# Designing a minibinder against a STAS/SEC14 domain-containing protein

The target is a STAS/SEC14 domain-containing protein from Hymenobacteraceae.

Target sequence: MIHTRTEYAITGYDELLQGVFLRFLRKGTSEEFREANQRLLQTMREYSTQRVNLDVLHLGLVSPEDQRWMANLIIPRLAELAPNNYLYIAVVVPESTFTRLAMKSIEDMSNGKGICDYCQFPNLVEAKQWLFLQPSGVLVK

Starting binder sequence: MTVVERVRGLRRLLAEGELTREEARRLFYAALVIEYGESEEATRESRRAVRAIARRHRHNHHNHLLRRVLEELAEALARQ

All structures and binding effects described here are computed, not measured.

## Helix 1 and the surface around target Leu16

With threonine in place of the binder's Val3, predicted affinity rises. Both side chains branch at the β-carbon and lie against target Leu16, while binder Leu32 loses its contact with that leucine. These contacts do not explain the gain. The mutation is carried forward.

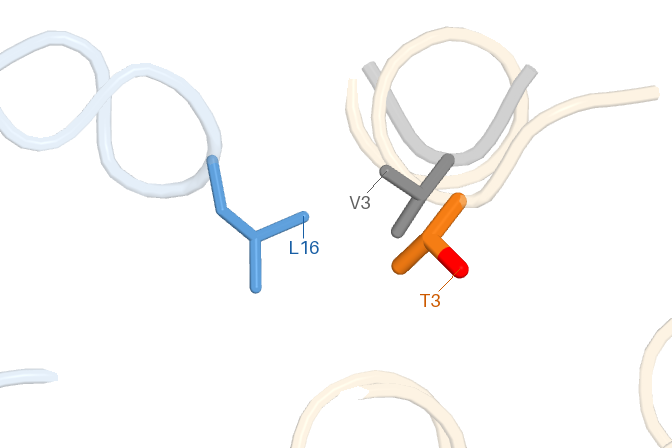
Threonine in place of Val3 beside target Leu16, with the old side chain gray, the new one orange and the target blue. Only one of the repeated predictions is pictured each time, with dashes for its possible hydrogen bonds; a bond that most other predictions lack is treated as absent in the text.

Glutamate in place of binder Ala15 leaves predicted affinity about level. The alanine has no steady target contact, and the glutamate only grazes target Ser136, although binder Leu32 regains target Leu16. The mutation is not kept.

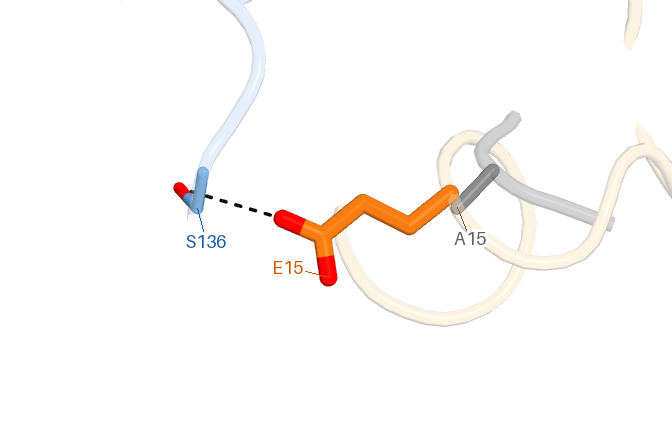
Glutamate in place of Ala15, with target Ser136.

Alanine in place of binder Val7 comes out far behind in the prediction. Valine rests against two hydrophobic target residues, Leu16 and Phe132, which alanine scarcely reaches. In this background, the lost nonpolar contact probably matters.

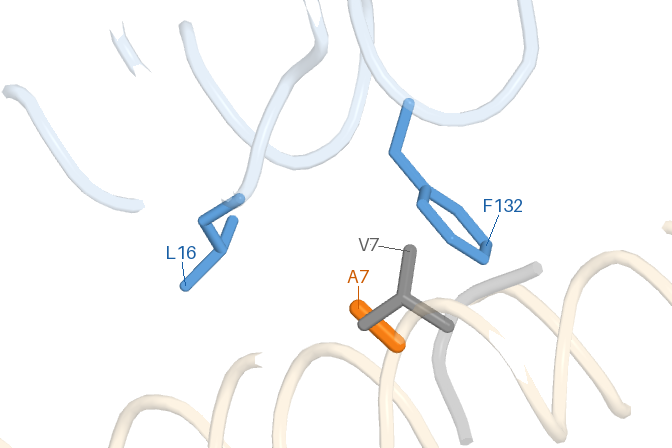
Alanine in place of Val7, with target Leu16 and Phe132.

For alanine in place of binder Arg11, the predicted effect is negative. The arginine hydrogen-bonds to target Gln18 and the backbone of Leu17, and lies against Phe132. Alanine does none of this, and binder Leu10 also loses target Phe132. Arginine's contacts seem to outweigh any repulsion from nearby target Arg51.

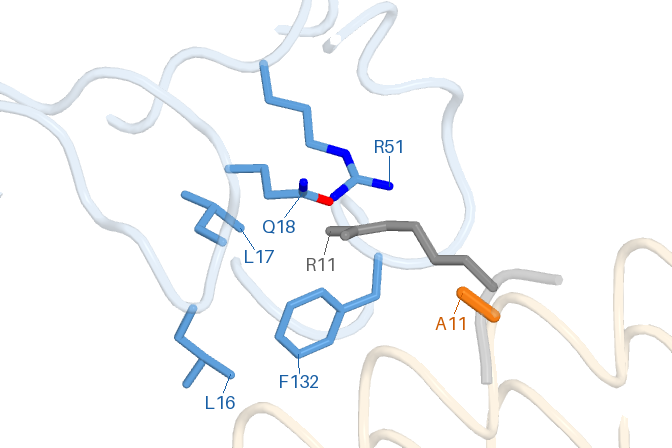
Alanine in place of Arg11, with target Leu16, Leu17, Gln18, Arg51 and Phe132.

Predicted affinity falls sharply with methionine in place of binder Val7. The variant has no reliable modelled binding mode, so its contacts cannot be read. The longer side chain may not fit between target Leu16 and Phe132.

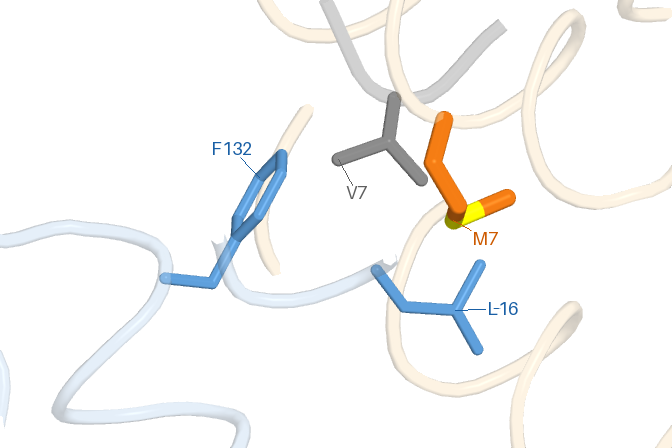
Methionine in place of Val7, with target Leu16 and Phe132.

A design with serine in place of binder Val7 also finishes far behind in the prediction. Serine touches target Leu16 and hydrogen-bonds to its backbone, but loses Phe132. The new bond appears to be poor compensation for putting a polar group on this hydrophobic patch.

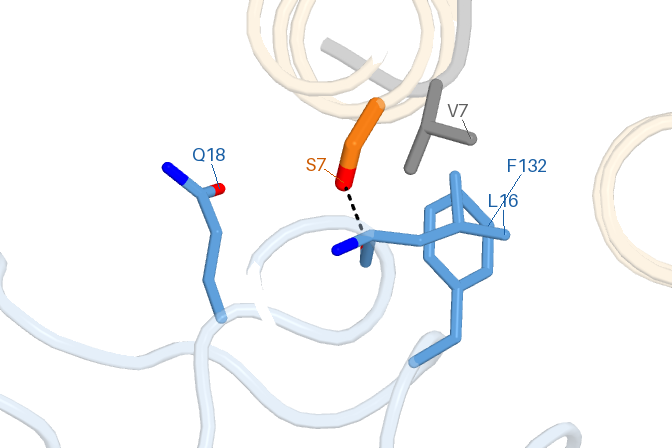
Serine in place of Val7, with target Leu16, Gln18 and Phe132.

## Helix 2 and target Phe132

Leucine in place of binder Phe28 has a strongly negative predicted effect. The phenyl ring spans Lys128, Gln129 and Phe132 on a target helix, whereas the leucine variant cannot be placed with confidence. Hydrophobicity alone seems insufficient, and the broad, flat ring may be needed.

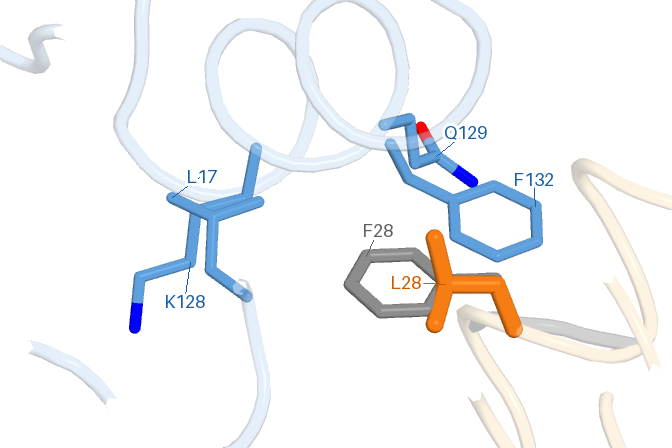
Leucine in place of Phe28, laid onto the earlier design's pose, with target Leu17, Lys128, Gln129 and Phe132.

With methionine in place of binder Ala24, predicted affinity drops steeply. Alanine sits directly against target Phe132, which suggests little room for a long side chain. The variant's position on the target is too uncertain to confirm this.

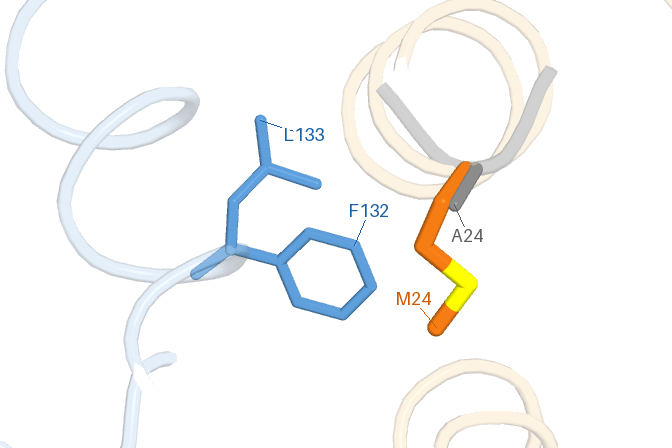
Methionine in place of Ala24, laid onto the earlier design's pose, with target Phe132 and Leu133.

## Across the binder's helices

The next design has methionine in place of Arg6, alanine in place of Val7, glycine in place of Tyr29 and valine in place of Thr43. It comes out ahead in the prediction. Positions 6 and 43 have no steady target contact before or after. Ala7 keeps target Leu16 but not Phe132, and Gly29 gives up tyrosine's contact with target Val125, only brushing Gln129. Meanwhile, binder Leu32 reaches target Val125, binder Phe28 gains target Leu17, and binder Thr3 slips away from target Leu16.

Removing the tyrosine may let helix 2 settle differently, but no single mutation can be credited. Ala7 is costly alone, so its effect evidently depends on, or is offset by, the other changes. All four are carried forward.

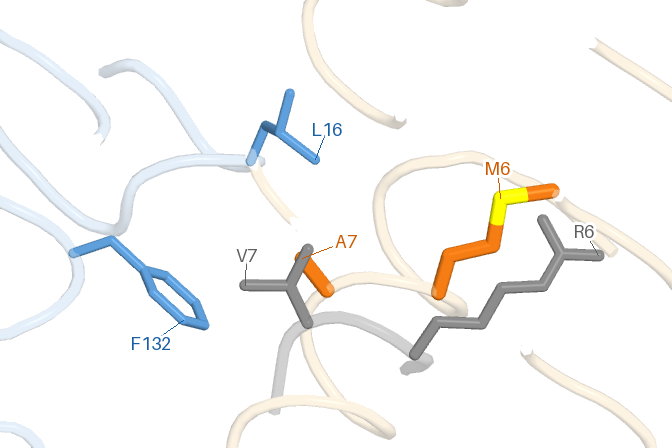
Alanine in place of Val7 and methionine in place of Arg6, with target Leu16 and Phe132.

Another design puts glycine in place of both Val4 and Ala7, tyrosine in place of Phe28 and arginine in place of Ala31. It lands far behind the best design so far in the prediction. The glycines largely give up contact with target Glu15 and Leu16, respectively, and may loosen helix 1. Tyr28 keeps the phenylalanine's partners, while Arg31 newly meets target Leu16, bringing a charge near a nonpolar side chain. The loss cannot be assigned to any one mutation.

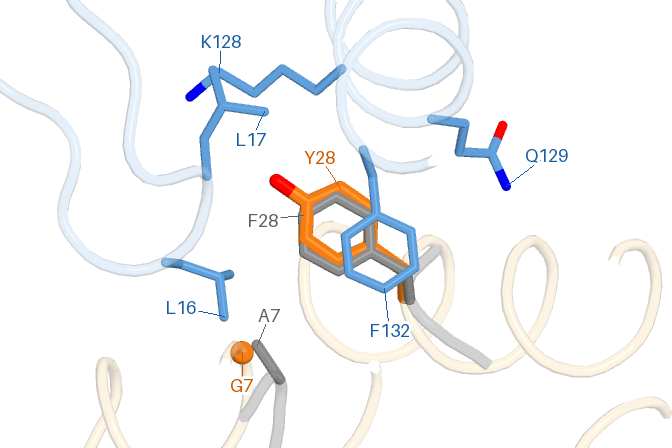
Tyrosine in place of Phe28 and glycine in place of Ala7, with target Leu16, Leu17, Lys128, Gln129 and Phe132.

With glutamine in place of each of the binder's Thr3, Arg21 and Glu35, and tyrosine in place of Arg25, predicted affinity falls a long way. Position 3 remains marginal, while Gln21 and Gln35 retain only faint contact with target Leu133 and Leu16, respectively. Tyr25 still covers target Gln129 and Leu133 and keeps its backbone hydrogen bond to Gln129, but arginine's side-chain bond is gone. Binder Arg11 also loses its bond to target Gln18. Any of these losses could contribute.

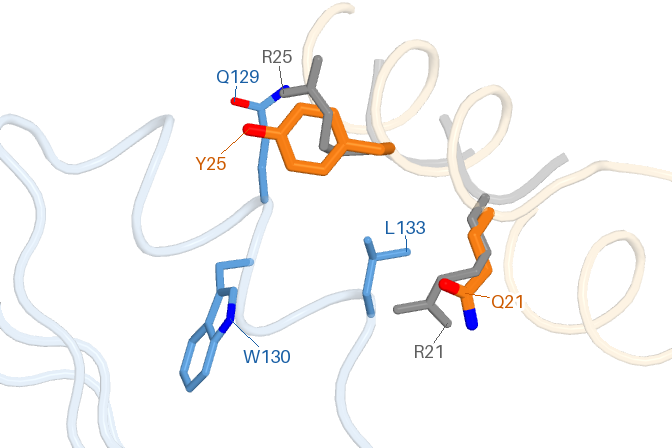
Tyrosine in place of Arg25 and glutamine in place of Arg21, with target Gln129, Trp130 and Leu133.

## Along helix 2

Proline in place of binder Glu35 has a negative predicted effect. Glutamate leans on target Leu16, presumably through its methylene groups. Proline makes no steady contact and, lacking a backbone NH, may distort the helix. Binder Leu32 picks up target Leu16, but binder Arg11 loses its bond to target Gln18.

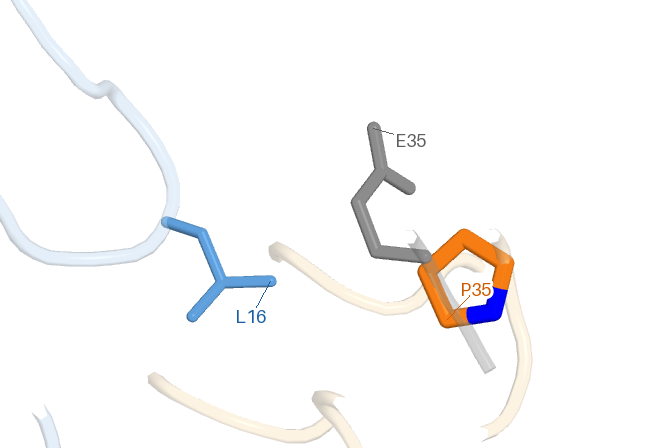
Proline in place of Glu35, with target Leu16.

Histidine in place of binder Ala31 puts the design far behind in the prediction. Alanine has no steady target contact, whereas histidine meets target Leu16, and binder Val4 loses target Glu15. As with arginine at position 31, a bulky polar group may crowd the leucine, so an added contact need not help.

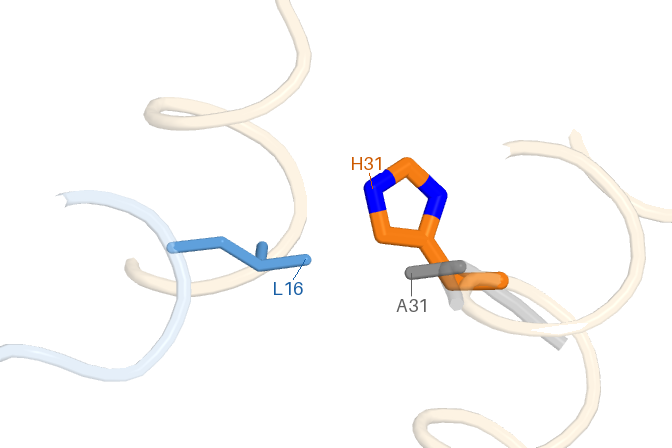
Histidine in place of Ala31, with target Leu16.

Predicted affinity hardly moves with threonine in place of binder Ala24. Alanine now only skims target Phe132, while threonine rests on both Phe132 and Leu133. Binder Ala7 switches from target Leu16 to Phe132. Position 24 seems to accept a modest increase in size, though not methionine's length. Ala24 stays.

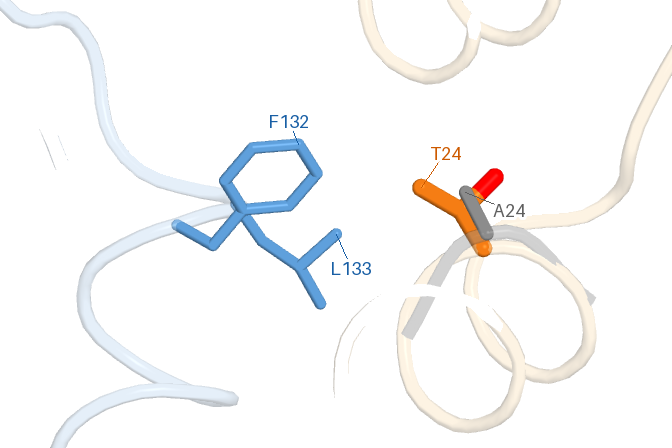
Threonine in place of Ala24, with target Phe132 and Leu133.

## The rim and beyond

Glutamine in place of binder Arg47 has an essentially neutral predicted effect. Neither residue makes steady contact with the target from this site on helix 3, which fits the result, although binder Ala7 loses target Leu16. Arg47 stays.

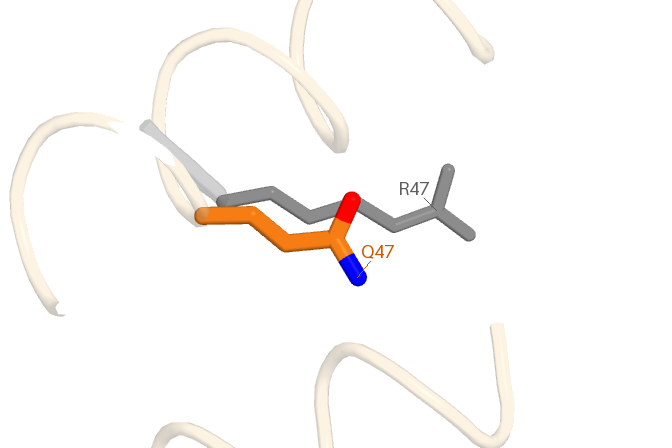
Glutamine in place of Arg47, with no target residue close enough to be drawn.

A design with glutamine in place of binder Arg26 comes out about even in the prediction. Both side chains merely brush target Gln129, so the charge seems unimportant. Binder Ala7 again loses target Leu16, and the best design so far is unchanged.

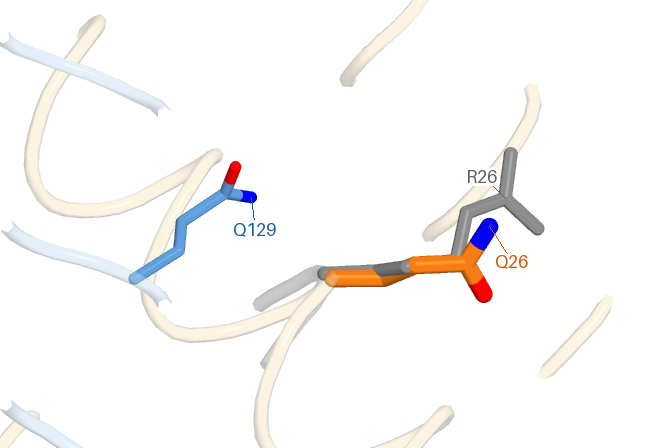
Glutamine in place of Arg26, with target Gln129.

Glutamate in place of binder Ala15, now tried on the best design so far, raises predicted affinity. Neither residue touches the target steadily, but the hydrogen bonds of helix 1 rearrange. Binder Arg8 bonds to the backbone of target Glu15 and lies against Gln18. Binder Arg11 trades target Gln18 for the backbone of Phe132, and binder Ala7 loses target Leu16. The new glutamate may act indirectly by positioning nearby arginines, though the contacts do not establish this. Neutral in the earlier background, the mutation is kept in this one.

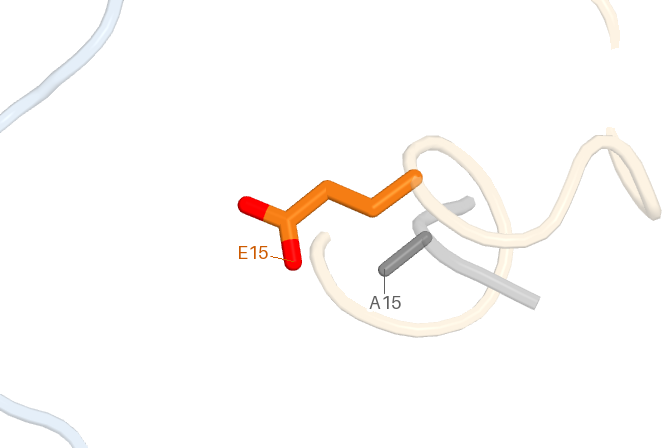
Glutamate in place of Ala15, with no target residue close enough to be drawn.

## What this target wants from a binder

The best design overall carries Thr3, Met6, Ala7, Glu15, Gly29 and Val43. It comes out far ahead of the starting design in the prediction, with a confidently modelled interface.

Final binder sequence: MTTVEMARGLRRLLEEGELTREEARRLFGAALVIEYGESEEAVRESRRAVRAIARRHRHNHHNHLLRRVLEELAEALARQ

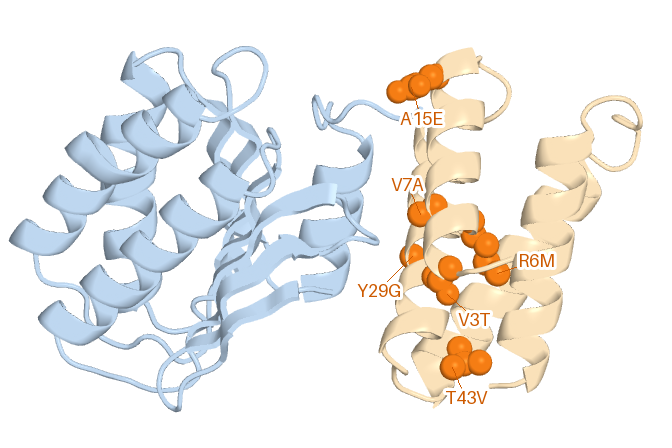
The final complex, with the target pale blue, the binder pale orange and the side chains that differ from the start as orange spheres.

The predictions favor covering the target's hydrophobic Leu16, Leu17, Phe132 and Leu133, with phenylalanine at binder position 28 at the center. Around it, binder Leu10 meets target Phe132, binder Leu32 meets target Val125 and Lys128, and binder Tyr36 hydrogen-bonds to target Asp14, though these three are not tested by mutation.

Long polar side chains appear to suit the border. Binder Arg11 lies against target Phe132 and bonds to the backbone of Phe132 and Leu133, while binder Arg8 bonds to the backbone of target Glu15 and Leu16. On helix 2, Arg21 covers target Leu133, Arg25 bonds to target Gln129, and Glu35 rests on target Leu16. Of these, only Arg11 and Glu35 are mutated singly, and both replacements lower predicted affinity.

The predictions also favor compact binder residues where the fit looks tight: alanine or threonine at 24, alanine at 31, and valine at 7, with alanine succeeding there only alongside other mutations. They disfavor methionine at 7 or 24, serine at 7, leucine at 28, bulky polar groups at 31 and proline at 35. As positions 7 and 15 show, a mutation's predicted value can depend on the rest of the binder.